User: The target is a bacterial GIY-YIG domain-containing protein: MKEPAIYILTNPSHSTLYIGVTSNLAQRIDQHKKKLCNGFSRKYNCTKLVYFESFETMYEAICREKQLKSGSRKKKIQLIEGLNPNWDDLSTLSLS

The starting antibody Fv, numbered sequentially along each chain, is: VH: QVQLQESGPGLVKPSETLSLTCTVSGFSVYFYYLHWVRQAPGKGLEWLGVIGFFGRTKYNTPFTSRLTISVDTSKNQFSLKLSSVTAADTAVYYCAREQTDALDHWGQGTLVTVSS VL: EIVLTQSPDFQSVTPKEKVTITCRASQSVGSDLHWYQQKPDQSPKLLIKHASTLQSGIPSRFSGSGSGTDFTLTINSLEAEDAATYYCQQSYSYPLTFGQGTKLEIK

This is the structural model for those sequences.
Amino acid sequence: MKEPAIYILTNPSHSTLYIGVTSNLAQRIDQHKKKLCNGFSRKYNCTKLVYFESFETMYEAICREKQLKSGSRKKKIQLIEGLNPNWDDLSTLSLS
Amino acid sequence: QVQLQESGPGLVKPSETLSLTCTVSGFSVYFYYLHWVRQAPGKGLEWLGVIGFFGRTKYNTPFTSRLTISVDTSKNQFSLKLSSVTAADTAVYYCAREQTDALDHWGQGTLVTVSS
Amino acid sequence: EIVLTQSPDFQSVTPKEKVTITCRASQSVGSDLHWYQQKPDQSPKLLIKHASTLQSGIPSRFSGSGSGTDFTLTINSLEAEDAATYYCQQSYSYPLTFGQGTKLEIK
């Protein structure tokens, strides 16, 4: 099932935070893990999924993306560390 | 249409475990951050905790030793267990969904009375 | 943890009047403050998110403002159905906390 979402990707050192929006979170994550992204993702290894947030519509997801992109780095770190304080790669975890 | 509904026993004896289930429709429990909030009679709202991605939880400090929030994705439900209850735990218990940092949908609430 | 203090605790109001309720945070919450309405024997309902964003389906007579530590909920031209208790809530940091509530009654 498609699920509109925003997501936050980071590199291993956590120095770069990338905010994206997708109509299909699972497909987007798979594309990143298979290195189907451009050379920037491979060069900077910015494929670690550390946060996501789902929506009923793409409109809501896009609004949230704009809000977070205009916000501070500190705010994005707060979102990540709320339930992911160790910055685990969420795309590799199993569902319980 | 998004709906949440609490269910469980309305009367619990002191020292026992209060157990509630929130059944949701219109969205998947897997994709949202889901909260429990309570309100003692005549009092304000008290946040108990949240469950999010992969069953990760955060609990309000006074409850960390007694509270367990869990999710059952196959039934589209999430649950609350509060152990060792006393009369101070008598309250209306609400489940709620988070959207964009705010609690945008709430269940109707269920009163749980802790009494002998 | 962040304590939210609302003012007033109680207010009796004539219909059509403007009502202002305040919420003060013990430390800055940026704009991560939300307002809820709770009518008697009902669950809370989200009115305003992120200080000033009106939730879909909420009448335009409700508005919010503020940032940091000082926030205001305004009801322009109060209606009888607005008799309720109003709560602010911050989502800046865990644990999430609510204000103590402001009860509005109709004269």

Model: Every structure and binding effect discussed here is computed, not measured.

User: How does heavy D101S/light D32A fare?

Model: It scores far below the start. Heavy Asp101 forms a salt bridge with target Arg64, and light Asp32 with target Lys75. Serine and alanine remove both charges, and the variant cannot be placed reliably on the target. These basic residues probably need acidic partners, though the cost of each swap is unknown.

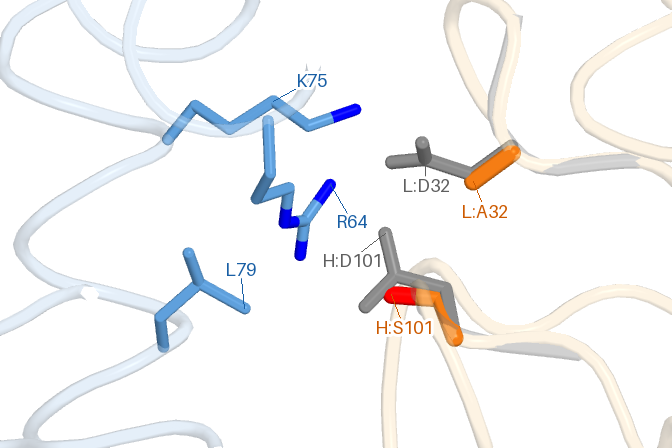
Heavy D101S/light D32A is laid onto the earlier pose, with old side chains gray, new ones orange and target Arg64, Lys75 and Leu79 blue. The close-ups each come from a single predicted structure, whose polar contacts are dashed; only those that persist from model to model count as bonds in the text.

User: What about heavy V50Y/light Y92T?

Model: Predicted binding is greatly reduced. Heavy Val50 only grazes target Leu83, while light Tyr92 rests against target Gln78 and hydrogen-bonds to it. Threonine may be too short to do the same, or the new heavy-chain tyrosine may crowd its surroundings. There is no dependable structure to tell which.

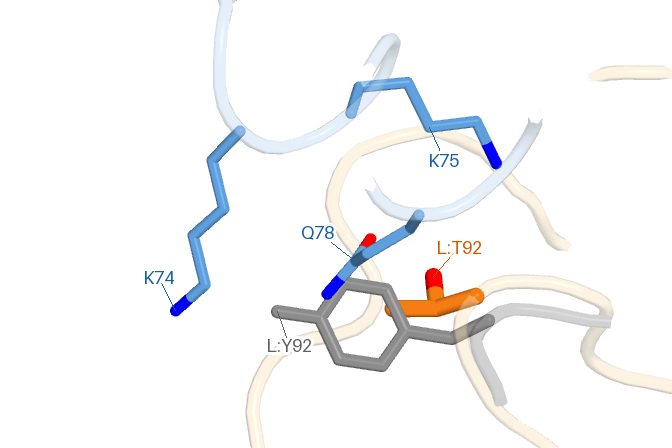
Light Y92T is shown with target Lys74, Lys75 and Gln78.

User: And heavy R56K?

Model: The modelled interaction gets weaker. Heavy Arg56 lies against target Leu83, hydrogen-bonds to its backbone and to target Asn84, and forms a salt bridge with target Asp88. Lysine keeps the charge but lacks arginine's broad hydrogen-bonding head. That may matter in this version of the loop, though the lysine's placement is uncertain.

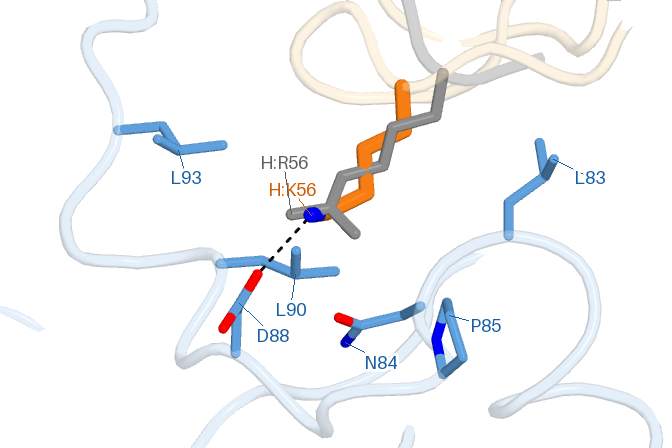
Heavy R56K appears beside target Leu83, Asn84 and Asp88.

User: What does heavy K58R/light S93Y do?

Model: Predicted binding is improved, and this variant replaces the start as the incumbent. In CDR-H2, Lys58 only brushes target Gly82 and Leu83, whereas arginine hydrogen-bonds to the Gly82 backbone. In CDR-L3, Ser93 has no lasting contact, whereas tyrosine hydrogen-bonds to target Lys74. Heavy Phe53 and Phe54 also gain packing, although light Tyr92 loses its hydrogen bond to target Gln78. Longer reach plausibly helps, but neither swap can take the credit alone.

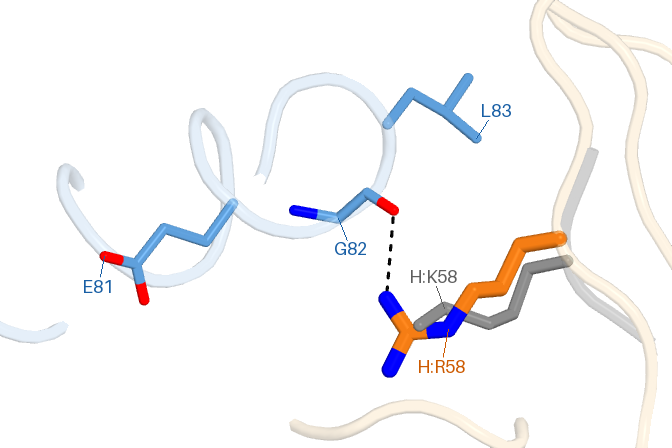
Heavy K58R is drawn with target Glu81, Gly82 and Leu83.

User: How does heavy Y30I/light Y93H compare?

Model: It scores below the incumbent. Heavy Tyr30, in CDR-H1, hydrogen-bonds to the backbone of target Ser94 and leans on Leu95 next door; isoleucine keeps neither contact. Light His93 gives up the bond to target Lys74. Light Tyr92 picks up bonds to target Lys74 and Gln78, but heavy Tyr33 loses its packing on target Tyr51 and its bond to the target Phe52 backbone, so the cost may extend beyond the swapped sites.

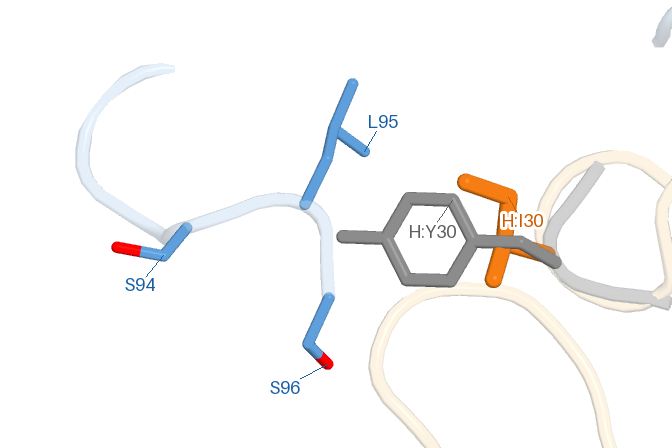
Heavy Y30I is shown near target Ser94, Leu95 and Ser96.

User: What happens with heavy F53L/R56K?

Model: The modelled interaction gets stronger, and both CDR-H2 swaps join the incumbent. Heavy Leu53 keeps phenylalanine's hydrophobic contacts with target Phe52, Leu83 and Leu90, while letting go of target Tyr51 and Asn84. Heavy Lys56 loses arginine's hydrogen bonds but retains the salt bridge to target Asp88 and lies along target Leu83, Asn84 and Leu90. Since R56K alone scores below the start, its effect seems to depend on its neighbours, perhaps heavy Leu53 or Arg58.

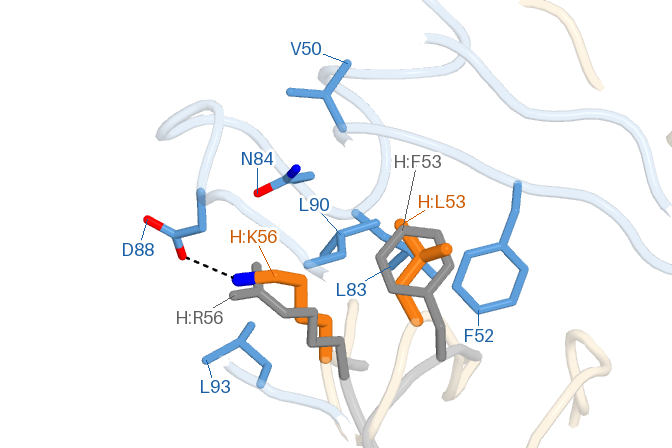
Heavy F53L/R56K appears with target Phe52, Leu83, Asn84, Asp88 and Leu90.

User: And heavy L53M/light Y94S?

Model: This variant scores far below the incumbent. Flexible methionine replaces the branched leucine on the target's hydrophobic patch, and serine removes the light-chain ring that covers target Gly82. Either could loosen the fit, but the modelled complex is too uncertain to show how.

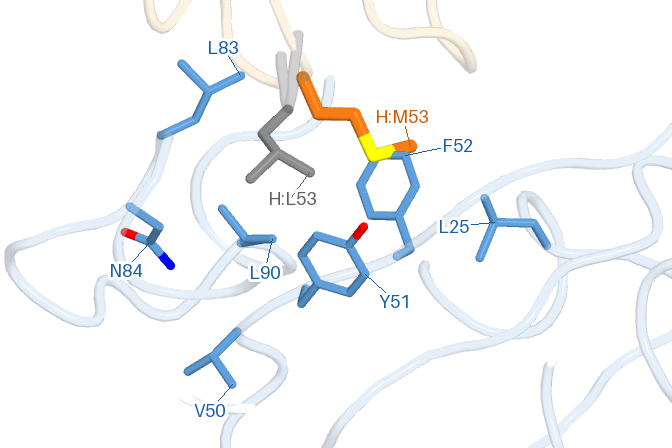
Heavy L53M is laid onto the earlier pose among target Phe52, Leu83 and Leu90.

User: What about heavy F31L/T100V?

Model: Predicted binding is sharply reduced. Heavy Phe31 sits against target Glu3 and Leu25, and heavy Thr100, in CDR-H3, against target Arg64. No reliable arrangement emerges for the variant. Leucine may fill the ring's space poorly, or valine, lacking threonine's hydroxyl, may suit a charged neighbour less well.

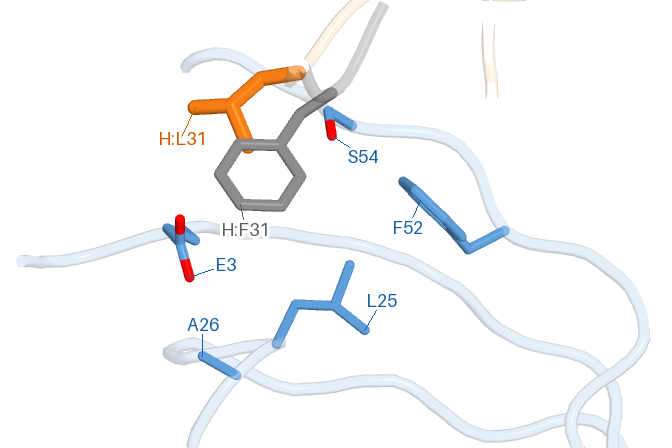
Heavy F31L is drawn beside target Glu3, Leu25 and Ser54.

User: How does heavy F31H do?

Model: It scores below the incumbent. Histidine keeps the backbone hydrogen bond to target Ser54 and the contact with target Glu3, even adding a hydrogen bond there. However, it no longer reaches target Leu25, and heavy Tyr33 loses its packing against target Glu53. The new polar bond apparently does not repay the lost packing.

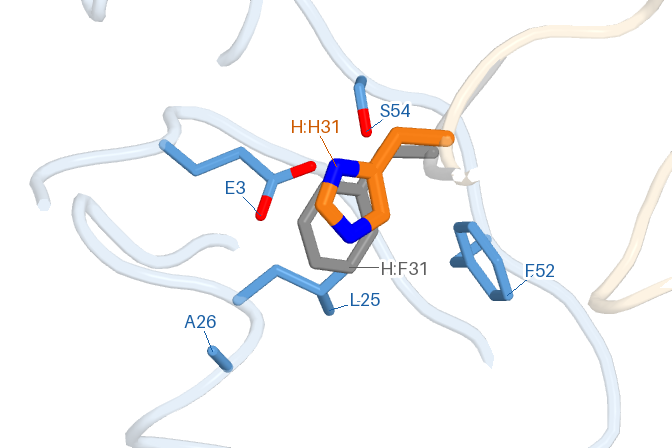
Heavy F31H is shown with target Glu3, Leu25 and Ser54.

User: What comes of heavy F54V/light Y93K?

Model: The modelled interaction gets much weaker. Heavy Phe54 nestles among target Ile29, Phe52, Leu90, Leu93 and Ser94, a largely hydrophobic site that valine is probably too small to fill. Light Tyr93 now only skims target Lys74 and Gln78, and lysine there could bring like charges together. Both explanations are tentative, since the variant has no trustworthy placement.

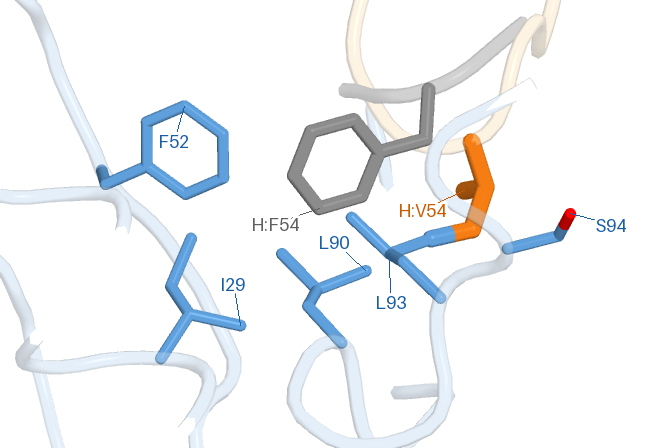
Heavy F54V appears among target Ile29, Phe52, Leu90 and Leu93.

User: And heavy R58L?

Model: Predicted binding is greatly reduced. Leucine's side chain cannot donate the hydrogen bond that arginine gives to the target Gly82 backbone. The new contacts are uncertain, but this single swap suggests that the position favors a long, positively charged donor.

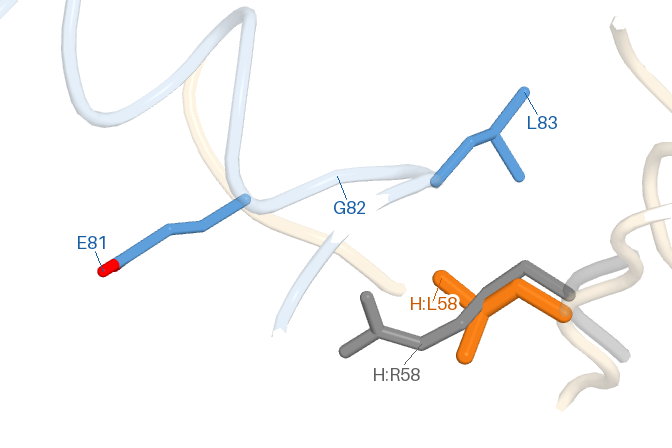
Heavy R58L is shown beside target Glu81, Gly82 and Leu83.

User: What does heavy F54T do?

Model: It scores far below the incumbent. Small, polar threonine replaces the ring that spans target Ile29, Phe52, Leu90 and Leu93, and the prediction settles on no clear complex. With nothing else changed, this points to a need for hydrophobic bulk here.

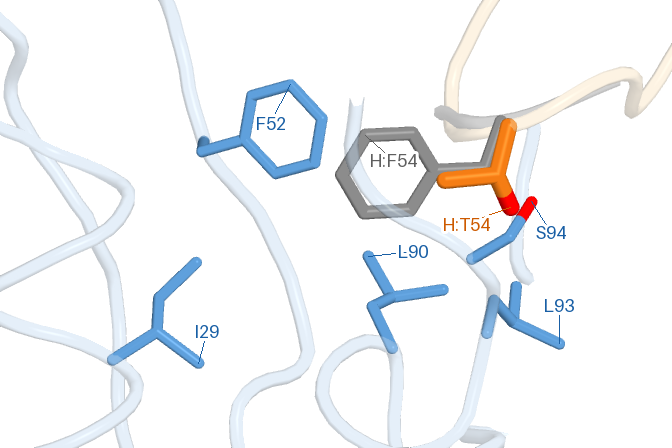
Heavy F54T is drawn with target Ile29, Phe52, Leu90 and Leu93.

User: How about heavy Y30F/light Y93L?

Model: The modelled interaction becomes far weaker. Heavy Phe30 still touches target Leu95, but loses tyrosine's hydrogen bond to that residue's backbone and its contact with target Ser94. Light Leu93 settles against target Gln78. The missing heavy-chain hydroxyl may matter, though these modest contact changes do not fully explain so large a drop.

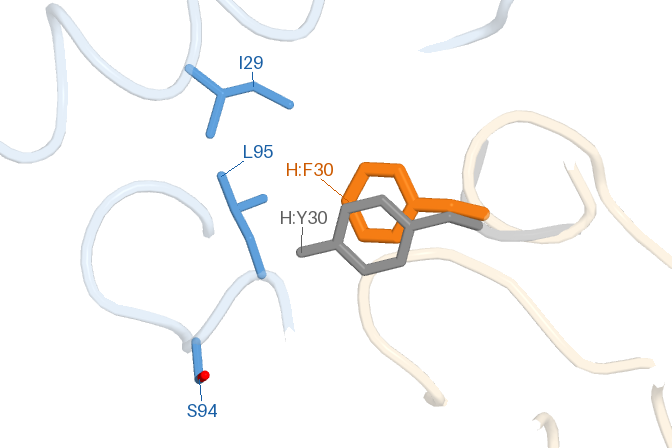
Heavy Y30F appears near target Ile29, Ser94 and Leu95.

User: What happens with heavy G52I/light Y94S?

Model: Predicted binding is much reduced. In the incumbent, heavy Gly52 grazes target Leu83 and light Tyr94 covers target Gly82. The variant sits differently, with heavy Ile52 against target Glu3 and light Ser94 just reaching target Met1. Added bulk at the glycine, loss of the ring, or both may disfavor the earlier arrangement.

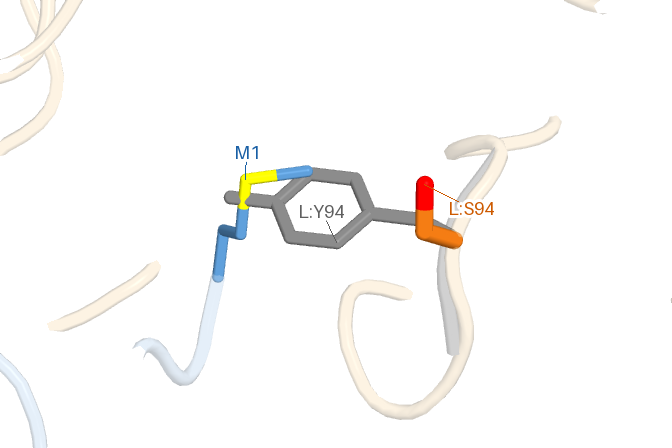
Light Y94S is shown near target Met1, with the old binder laid onto the new pose.

User: And heavy Y30I/light H50N?

Model: That pair scores far below the incumbent. Isoleucine removes the heavy-chain tyrosine that holds target Ser94 and Leu95, while asparagine replaces a CDR-L2 histidine in faint contact with target Arg64 and Gln67. Losing the tyrosine plausibly contributes, but the swaps are not separated and the resulting structure is unreliable.

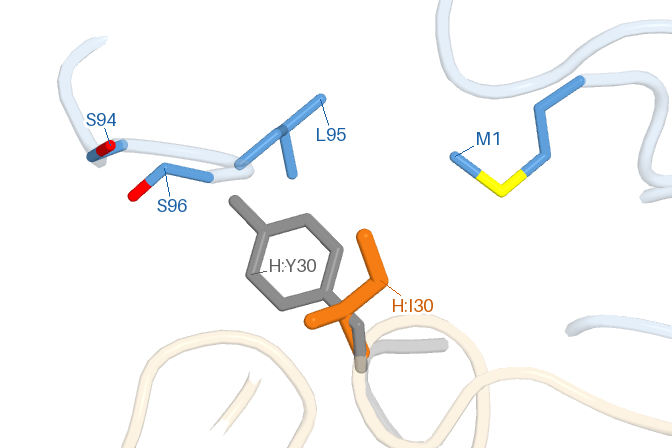
Heavy Y30I is drawn with target Met1, Ser94, Leu95 and Ser96.

User: How does heavy Y30L/F54Q fare?

Model: The modelled interaction gets much weaker. Heavy Leu30 touches target Leu95 without the hydrogen bond. Heavy Gln54 keeps contact with target Phe52 and Leu93 but loses target Ile29, Leu90 and Ser94, as might be expected of a polar chain replacing a broad ring. A new contact between heavy Val71 and target Leu95 evidently does not compensate.

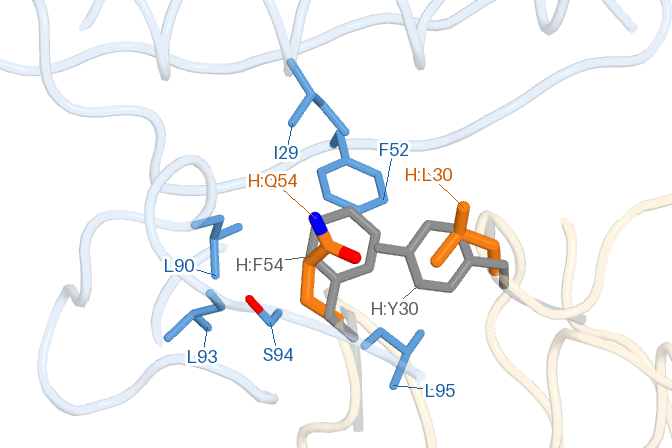
Heavy Y30L/F54Q appears with target Ile29, Phe52, Leu90, Leu93, Ser94 and Leu95.

User: What about heavy D101E?

Model: Predicted binding is improved, making this the incumbent. Heavy Asp101 forms salt bridges with target Arg64 and Lys75 but lies close to the negatively charged target Glu53. Glutamate, one methylene longer, keeps both bridges, avoids that close approach and adds packing against target Arg64 and Leu79. Elsewhere, light Tyr92 gains contact with target Lys75, while heavy Leu53 loses target Leu83. The extra reach probably places the same charge more comfortably.

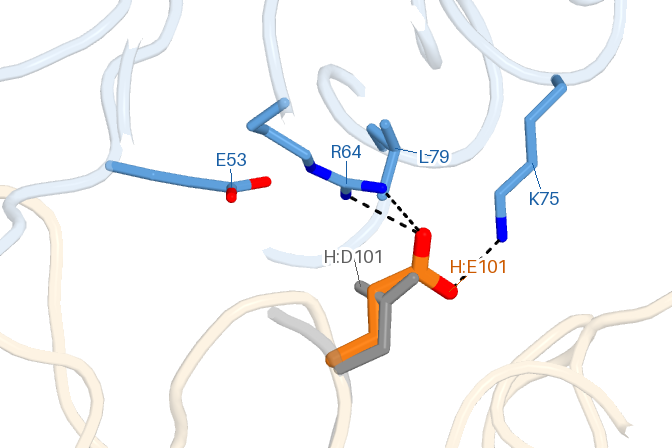
Heavy D101E is shown with target Glu53, Arg64, Lys75 and Leu79.

User: Which variant ranks highest overall?

Model: The one carrying heavy F53L/R56K/K58R/D101E and light S93Y, which scores far above the start and has a confidently predicted interface: VH: QVQLQESGPGLVKPSETLSLTCTVSGFSVYFYYLHWVRQAPGKGLEWLGVIGLFGKTRYNTPFTSRLTISVDTSKNQFSLKLSSVTAADTAVYYCAREQTEALDHWGQGTLVTVSS VL: EIVLTQSPDFQSVTPKEKVTITCRASQSVGSDLHWYQQKPDQSPKLLIKHASTLQSGIPSRFSGSGSGTDFTLTINSLEAEDAATYYCQQSYYYPLTFGQGTKLEIK

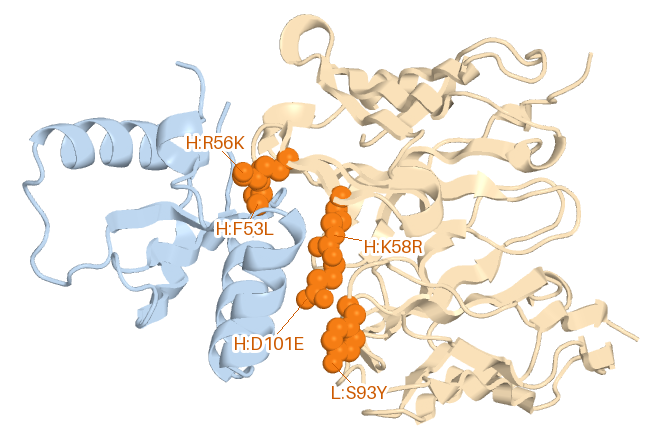
The whole final complex shows the target in pale blue and the binder in pale orange, with side chains that differ from the start as orange spheres.

User: What does this target want from a binder?

Model: The predictions favor hydrophobic CDR-H2 side chains against target Phe52 and Leu90, with a large ring at heavy 54 and leucine at heavy 53. That leucine is supported only together with heavy Lys56, which pairs with target Asp88. They also favor arginine at heavy 58 for the target Gly82 backbone, phenylalanine at heavy 31 for target Leu25, and glutamate at heavy 101 for target Arg64 and Lys75.

Around these, the modelled interface keeps salt bridges from light Asp32 to target Lys75 and from heavy Arg97 to target Glu56, while heavy Tyr33 and Gln99 hydrogen-bond to the target backbone. Of that group, the heavy-chain residues are never varied. Tyrosines at heavy 30 and light 92, 93 and 94 look worth keeping, though the evidence comes from paired swaps.

The predictions disfavor small or polar residues at heavy 54, leucine at heavy 58, histidine at heavy 31, and stripping away both acids that face target Arg64 and Lys75.